Researcher: The target is a bacterial high-potential iron-sulfur protein.

Target sequence: MTDETSRRNVLRAGLGMLAGALIPARALAQQKIAQKLVQYQEKPKGPQECDNCLHFVPPASCKMVDGKINPKGWCQLYAPKPKS

Starting antibody Fv, numbered sequentially along each chain: VH: QVQLQQSGTELMRPGASVKISCKAFGYTFIILGINWMKQRPGQGLDWIGYIYPQNGDITNNRKFKGKATLTVDRSSSTAYMELSSLTSEDSAVYYCARERPSIRDLDYWGQGTLVTVSA VL: DIVLTQSPTYLAVSLGQRATISCRASESVIDDGIVKLHWYQQKPGQPPKLLIYRADDLQSGIPARFSGSGSRTDFTLTINPVETDDVATYYCQQAANDPSTFGSGTKLEIK

Modelled complex:
Amino acid sequence: MTDETSRRNVLRAGLGMLAGALIPARALAQQKIAQKLVQYQEKPKGPQECDNCLHFVPPASCKMVDGKINPKGWCQLYAPKPKS
Amino acid sequence: QVQLQQSGTELMRPGASVKISCKAFGYTFIILGINWMKQRPGQGLDWIGYIYPQNGDITNNRKFKGKATLTVDRSSSTAYMELSSLTSEDSAVYYCARERPSIRDLDYWGQGTLVTVSA
Amino acid sequence: DIVLTQSPTYLAVSLGQRATISCRASESVIDDGIVKLHWYQQKPGQPPKLLIYRADDLQSGIPARFSGSGSRTDFTLTINPVETDDVATYYCQQAANDPSTFGSGTKLEIK
């Protein structure tokens, strides 16, 4: 079976296509990813935790991962916040 | 223990096609994008393109349009790049690398696959 | 396409001294509020290895003697002090605009 089409401007933000615009797939937030797929855990991985992650949205959510997020949790999409 | 393991050296003739594999270990393959790069001997790096394994979305460098085709097999956690109509200009080391979301840096790279095209 | 101009092409530095490598982008590498300029080290026969991401963030497992700085278009990788293990070629990369592009490289040697 064919994969999901590479031509679609998809879906990272759950959006439909912008009329007439080409938007690189990596520039848009797609549908949020299930916690199980990213190996979400309720405890930190060493110094890494959601409350110091680039994708964290206080008090308890994430730009990338679906559902409620423990600020002391962790997942495989972890990226540190920028320095001040 | 994240690792990207690429297929071995390819000795090819002009006009043939070759398919290079990149198998992912140590993380959930479908959640992070895979980038492909070309490096000729003693030269810099050319970005070939990007594929997001979850949905198969591709962004290609137009420099490689018609030359490189990117695919994934989600069940085997493997990304592929096929090079068509090979010429001596395609002789290079090819790398796959995974990309972190938002930042788009390449934090883990495969070991590289040497492709040599000779008459 | 964003062109990344690295200088110098070749750099010889004494052990224990500071090495400074420049990367200049033909246009801004800020995308979605993120500086998408990254630095890699490559030794012969090996893939590139990420050193610095987002211009100035040190990758996990990389020694603190590597640092990055810069803004919008002008970026610097600094190695201080230089050690023998640092003999390699260094590349900058932008991921702000497709196609992603790399600088032409800077080869560091110990003099």
């Amino acid at each position: 079976m064919t994969d999901e089409t590479s031509r679609r401007n998809v879906l990272r933000a759950g959006l439909g296509m912008l009329a007439g615009a080409l938007i690189p797939a990596r520039a848009l937030a797609q549908q949020k990813i299930a916690q199980k797929l990213v190996q979400y855990q309720e405890k930190p991985k060493g110094p890494q935790e959601c409350d110091n992650c680039l994708h964290f949205v206080p008090p308890a959510s994430c730009k990338m991962v679906d559902g409620k997020i423990n600020p002391k949790g962790w997942c495989q999409l972890y990226a540190p916040k920028p320095k001040s | 223990q994240v690792q990207l393991q690429q297929s071995g050296t390819e000795l090819m003739r002009p006009g043939a096609s070759v398919k290079i594999s990149c198998k992912a270990f140590g993380y959930t393959f479908i959640i992070l994008g895979i980038n492909w790069m070309k490096q000729r001997p003693g030269q810099g790096l050319d970005w070939i393109g990007y594929i997001y394994p979850q949905n198969g979305d591709i962004t290609n460098n137009r420099k490689f349009k018609g030359k490189a085709t990117l695919t994934v097999d989600r069940s085997s956690s493997t990304a592929y790049m096929e090079l068509s109509s090979l010429t001596s200009e395609d002789s290079a080391v090819y790398y796959c690398a995974r990309e972190r979301p938002s930042i788009r840096d390449l934090d883990y790279w495969g070991q590289g696959t040497l492709v040599t095209v000779s008459a | 396409d964003i062109v990344l101009t690295q200088s110098p092409t070749y750099l010889a530095v004494s052990l224990g001294q500071r090495a400074t490598i420049s990367c200049r982008a033909s246009e801004s590498v800020i995308d979605d509020g993120i500086v998408k300029l990254h630095w890699y080290q490559q030794k012969p026969g090996q893939p590139p290895k990420l050193l610095i991401y987002r211009a100035d963030d040190l990758q996990s497992g990389i020694p603190a003697r590597f640092s990055g700085s810069g803004s919008r278009t002008d970026f610097t990788l600094t190695i201080n002090p230089v050690e023998t293990d640092d003999v390699a070629t260094y590349y900058c990369q932008q991921a702000a605009n497709d196609p992603s592009t790399f600088g032409s490289g800077t080869k560091l040697e110990i003099k």

All structures and binding outcomes here are computed, not measured.

Are heavy Leu32→Tyr and light Asn97→Phe predicted to leave binding unchanged?

Modeller: Yes, essentially. In CDR-H1, Tyr32 keeps leucine's packing on target Leu77 and adds packing and a backbone hydrogen bond at target Gln76. Light Phe97 reaches target Leu22, Ile23 and Pro24. But the pose shifts and the light chain loses contacts with target Pro80 and Lys81, perhaps cancelling the gains. The parent sequence stays.

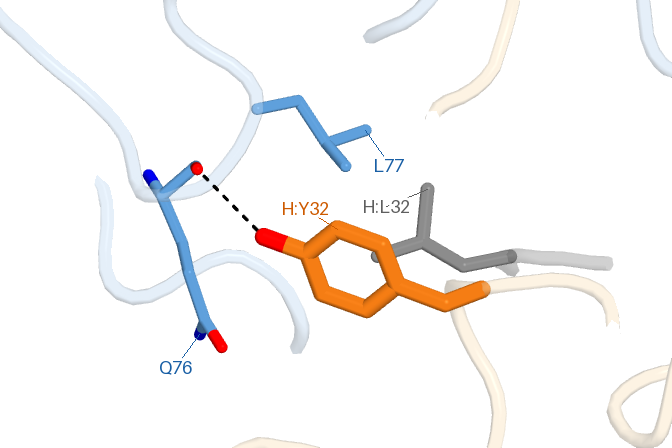
Heavy Leu32→Tyr beside target Gln76 and Leu77, with the old side chain gray, the new one orange and target residues blue. Dashes in these pictures mark polar contacts in a single prediction; some don't hold up in repeat predictions, and the text doesn't count them.

Researcher: Tell me whether the mutant with heavy Leu32→Asp and light Ala96→Trp gains or loses predicted affinity.

Modeller: It loses a great deal and is dropped. No reliable pose emerges, so explanations are tentative. Aspartate puts a charge where leucine touched hydrophobic target Leu77, while tryptophan adds bulk in CDR-L3, where alanine had no stable contact.

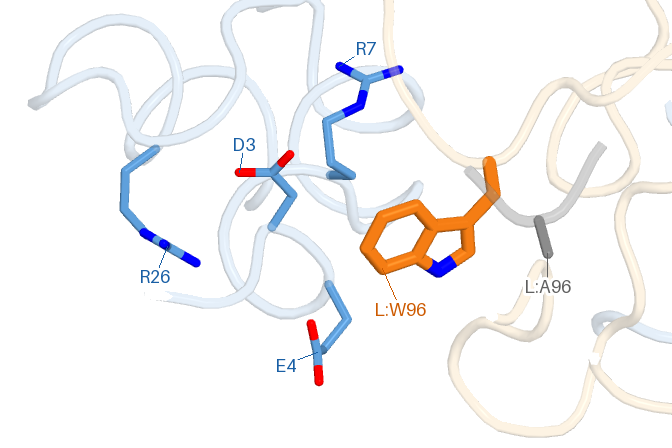
Light Ala96→Trp with target Asp3, Glu4, Arg7 and Arg26.

Researcher: How do heavy Leu32→Phe and heavy Pro101→His affect the bound state?

Modeller: They are predicted to stabilise it, and this becomes the parent sequence. Phe32 covers target Gln76 as well as Leu77, plausibly thanks to its broad ring. In CDR-H3, proline touched target His55, Met64 and Leu77; histidine keeps only Met64 in the shifted pose. This mutant cannot apportion the credit.

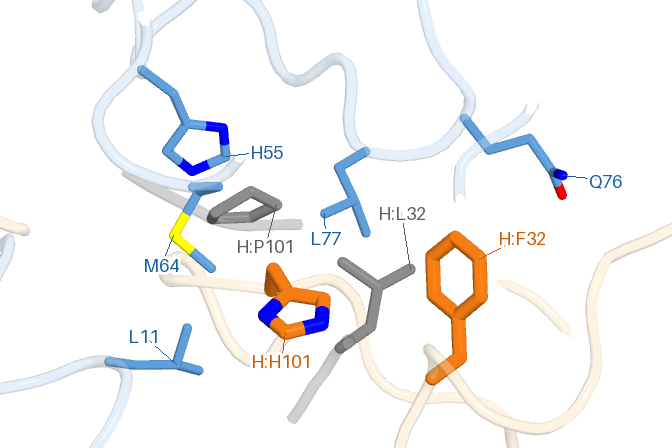
Heavy Pro101→His and Leu32→Phe with target Leu11, His55, Met64, Gln76 and Leu77.

Researcher: Good or bad for binding: heavy His101→Pro with light Ala96→Leu?

Modeller: Neither, by prediction, so the parent sequence stands. Proline keeps target Met64 and regains Leu77, while light position 96 loses the backbone hydrogen bond it has in the parent sequence to target Arg8. This hints that Phe32 drove the earlier gain, though the light substitution clouds the comparison.

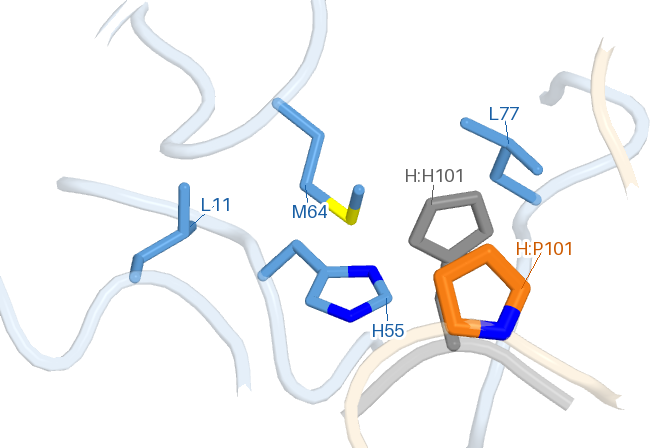
Heavy His101→Pro with target Leu11, His55, Met64 and Leu77.

Researcher: Is heavy Ile58→Thr with heavy Arg104→Tyr likely to gain or lose affinity?

Modeller: Likely neither, and neither substitution is kept. Position 58 gives up a glancing contact with target Glu4. Arg104 lay against target Arg7 and near Arg8, like charges together; tyrosine rests on Arg8 instead. Removing that repulsion brings no evident benefit.

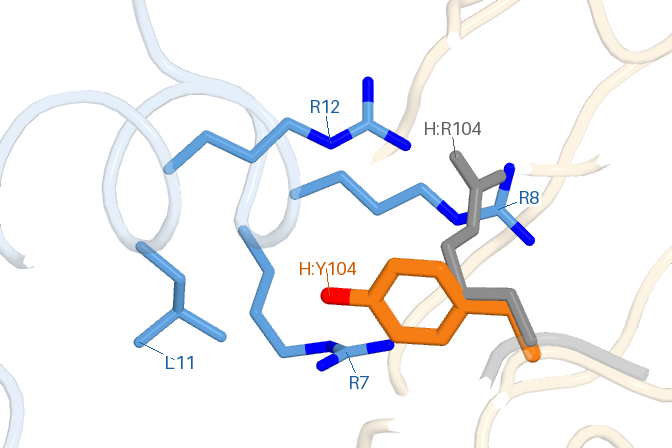
Heavy Arg104→Tyr with target Arg7, Arg8, Leu11 and Arg12.

Researcher: Does heavy Tyr50→Gln with light Ile34→Met outperform the parent sequence?

Modeller: No, their predicted binding is alike, so the parent sequence remains. Glutamine forfeits tyrosine's contact with target Arg7. In CDR-L1, methionine settles against target Leu54, which isoleucine only grazed, and heavy Thr28 gains packing on target Leu37. The changes may offset each other.

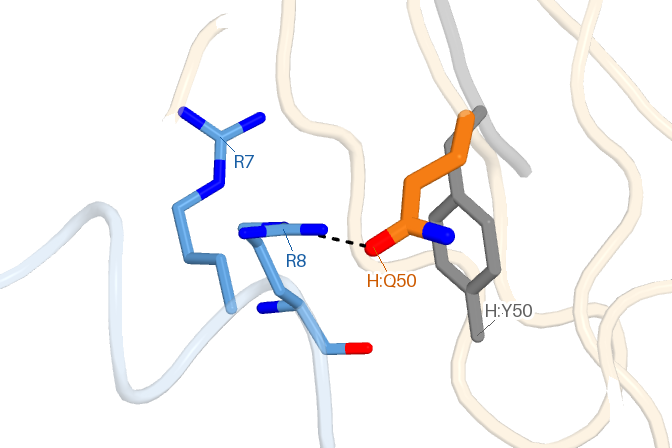
Heavy Tyr50→Gln with target Arg7 and Arg8.

Researcher: Do heavy Tyr27→Asn and heavy Phe32→Glu leave binding unchanged?

Modeller: No, predicted binding falls steeply, with no trustworthy pose, and both are discarded. Tyr27 only brushed target Gln76, whereas Phe32 lay on Gln76 and Leu77. Both mutants with an acid at heavy 32 fare badly, suggesting that this patch disfavours negative charge, although each carries another substitution.

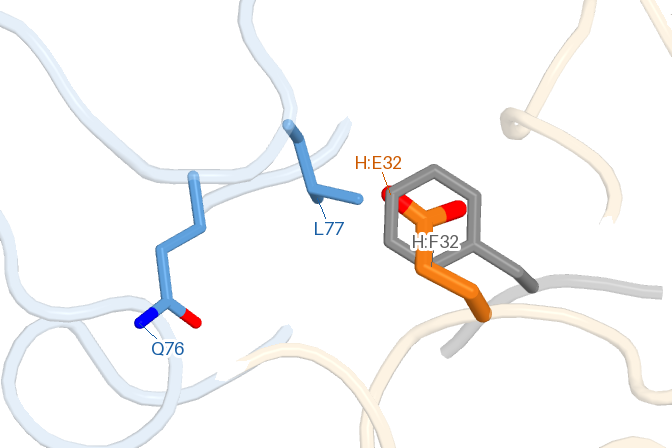
Heavy Phe32→Glu with target Gln76 and Leu77.

Researcher: Does the mutant with heavy Ser102→Asp and light Arg54→Asn gain or lose affinity?

Modeller: It loses predicted affinity and is set aside. Aspartate retains serine's hydrogen bond to target His55 but not its packing. In CDR-L2, arginine bonded to the backbone of target Pro80 and lay against Pro82; asparagine does neither, probably being too short. Either loss could matter.

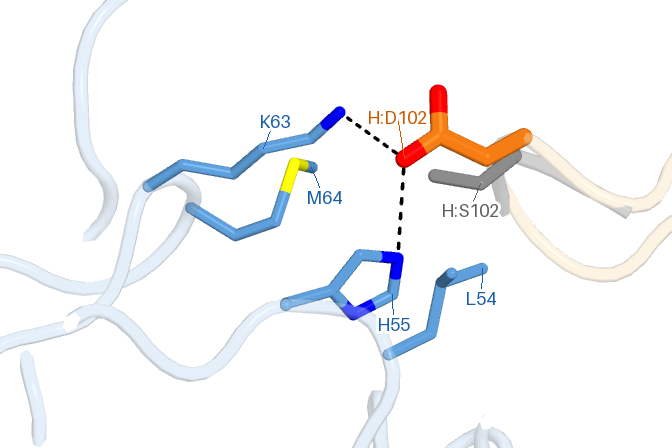
Heavy Ser102→Asp with target Leu54, His55, Lys63 and Met64, the old binder overlaid on the new pose.

Researcher: How would you characterise the impact of heavy Ile58→Tyr and heavy Ser102→Asn on the bound state?

Modeller: Its modelled stability is about the same, so we keep the parent sequence. Asparagine preserves both the hydrogen bond and the packing at target His55. Position 58 exchanges a faint touch on target Glu4 for one on Ala25, and appears peripheral.

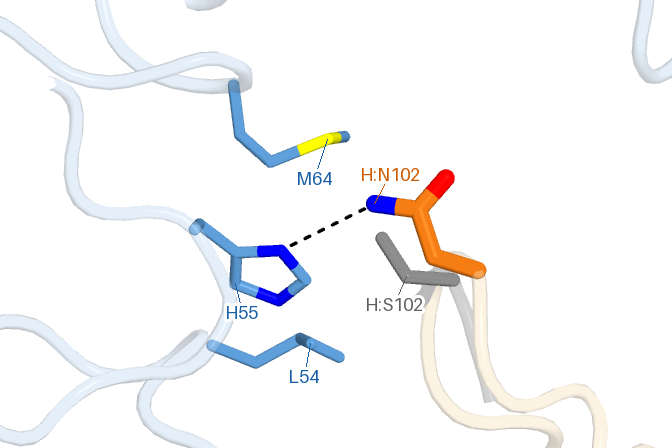
Heavy Ser102→Asn with target Leu54, His55 and Met64, the old binder overlaid on the new pose.

Researcher: Good or bad for binding: light Asp56→Arg with light Asp98→Gln?

Modeller: Neither, in the prediction, and they are not carried forward. Position 56 loses its backbone hydrogen bond to target Lys83, and position 98 its salt bridge with target Arg8. The contacts don't explain why this costs so little.

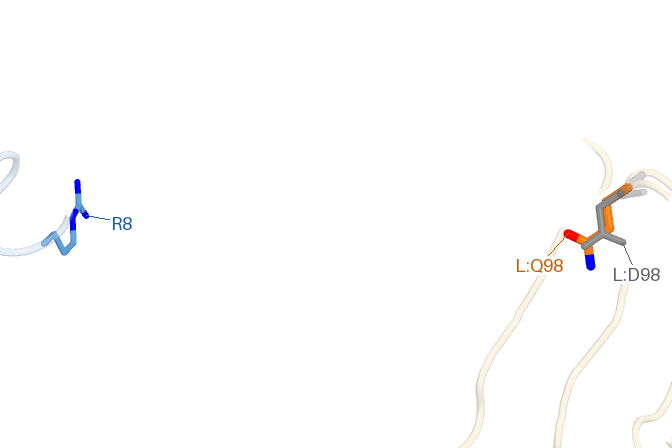
Light Asp98→Gln with target Arg8.

Researcher: Assess whether heavy Ile31→Val with heavy Gln54→Arg is likely to gain or lose affinity.

Modeller: Likely to gain, and it becomes the parent sequence. Valine keeps target Val38 and Leu77 and adds Ile33 as the pose shifts. In CDR-H2, glutamine merely skimmed target Leu37; the longer arginine hydrogen-bonds to the backbone of target Gln31 and lies along Ile33. Heavy Thr28 also gains packing on target Leu37. Together they seem to cover this hydrophobic patch more fully.

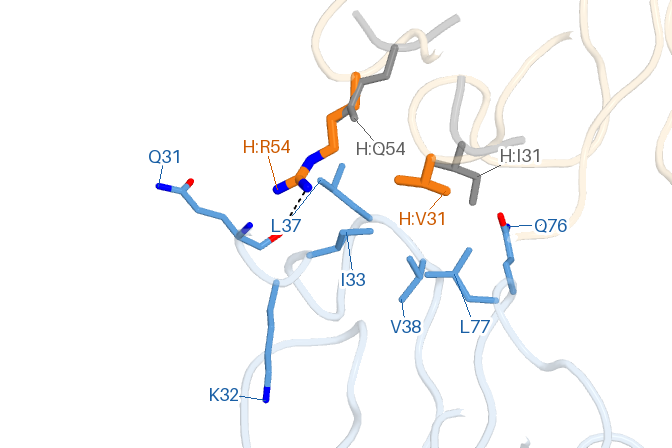
Heavy Ile31→Val and Gln54→Arg with target Gln31, Lys32, Ile33, Leu37, Val38, Gln76 and Leu77.

Researcher: Does heavy His101→Ser with light Glu27→Ile outperform the parent sequence?

Modeller: No, it is predicted to bind far worse and is rejected. Serine loses target Met64, and neighbouring heavy Ile103 and Arg104 come away from target Leu54 and Arg8. Light 27 has no stable contact before or after. I infer that heavy 101 needs a residue able to reach Met64, as histidine and proline do.

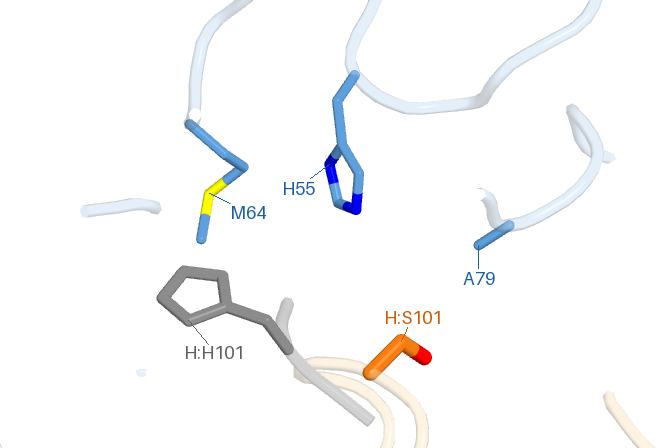
Heavy His101→Ser with target His55, Met64 and Ala79.

Researcher: Do heavy Ser102→Gly and light Ile34→Met leave binding unchanged?

Modeller: No, predicted binding goes up, giving a new parent sequence. Glycine surrenders serine's hydrogen bond to target His55, but the backbone of heavy His101 now makes one. Methionine, replacing a grazing contact, presses on target Leu54 and Pro82, while heavy Ile103 leaves Leu54. Light Asp57 gains a salt bridge with target Lys83. Glycine may let the loop reseat; Met34 brought no net gain with its earlier partner, so neither earns sole credit.

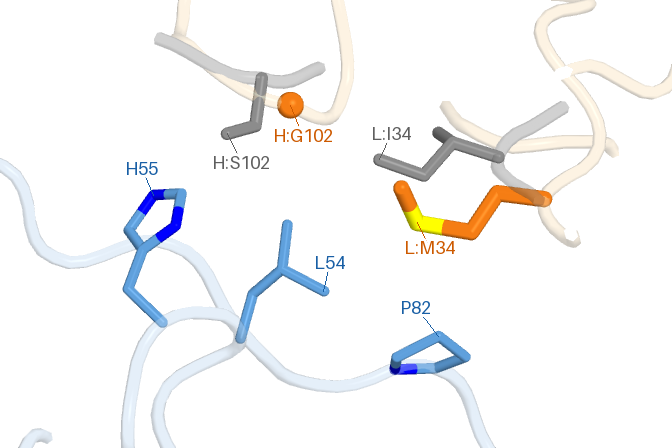
Heavy Ser102→Gly and light Ile34→Met with target Leu54, His55 and Pro82.

Researcher: Tell me whether heavy Arg54→Ile with light Asp98→Glu gains or loses affinity.

Modeller: Neither; predicted affinity holds, as does the parent sequence. Isoleucine loses the bond to target Gln31 and only just reaches Ile33, while glutamate loses the salt bridge with target Arg8. Both interactions therefore look dispensable here.

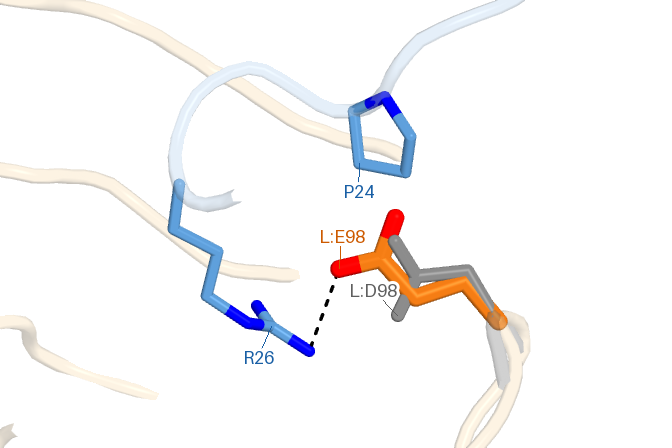
Light Asp98→Glu with target Pro24 and Arg26, the old binder overlaid on the new pose.

Researcher: What do heavy Thr28→Arg and heavy Gly102→Thr do to the bound state?

Modeller: They are predicted to destabilise it severely, leaving no credible pose, and are dropped. Thr28 packed against target Leu37 and hydrogen-bonded to its backbone and to Gln76, an arrangement arginine may be too long to copy. Branched threonine might also crowd target Leu54 and His55, which glycine just skirted.

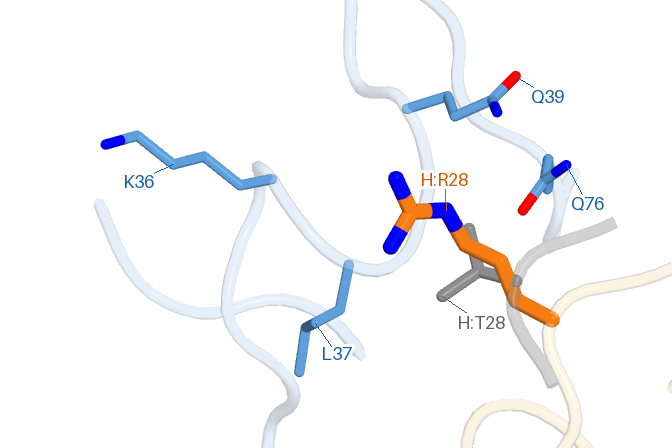
Heavy Thr28→Arg with target Lys36, Leu37, Gln39 and Gln76.

Researcher: Which design is best overall?

Modeller: The one carrying heavy Ile31→Val, Leu32→Phe, Gln54→Arg, Pro101→His and Ser102→Gly, plus light Ile34→Met. Its modelled interface is confident, and its predicted binding far exceeds the starting design's.

Its sequence: VH: QVQLQQSGTELMRPGASVKISCKAFGYTFIVFGINWMKQRPGQGLDWIGYIYPRNGDITNNRKFKGKATLTVDRSSSTAYMELSSLTSEDSAVYYCARERHGIRDLDYWGQGTLVTVSA VL: DIVLTQSPTYLAVSLGQRATISCRASESVIDDGMVKLHWYQQKPGQPPKLLIYRADDLQSGIPARFSGSGSRTDFTLTINPVETDDVATYYCQQAANDPSTFGSGTKLEIK

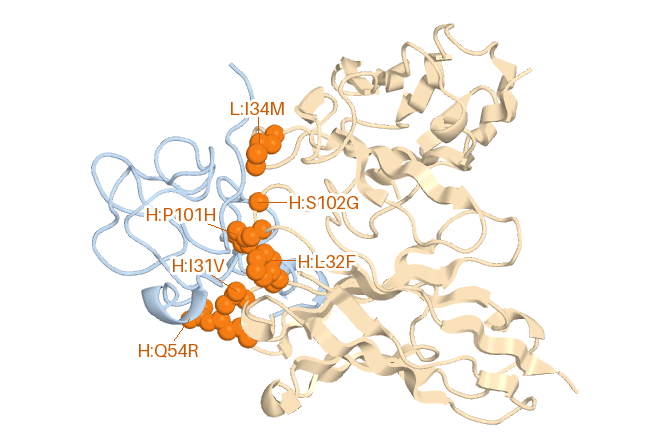
The final complex, target pale blue and binder pale orange, with side chains that differ from the start as orange spheres.

Researcher: What does this target want from a binder?

Modeller: The predictions favor hydrophobic cover of target Ile33, Leu37, Val38 and Leu77, with valine at heavy 31 and phenylalanine at heavy 32, beside heavy Thr28 bonding to target Leu37 and Gln76. They favor histidine or proline at heavy 101 against target Met64, and glycine at heavy 102 paired with light Met34 on target Leu54 and Pro82. Light Arg54 is worth keeping for its reach to the target backbone at Pro80 and Lys81, whereas heavy Arg54 and light Asp98 seem replaceable.

They argue against acids at heavy 32, serine at heavy 101, arginine at heavy 28, and aspartate or threonine at heavy 102, though each appears only alongside a second substitution.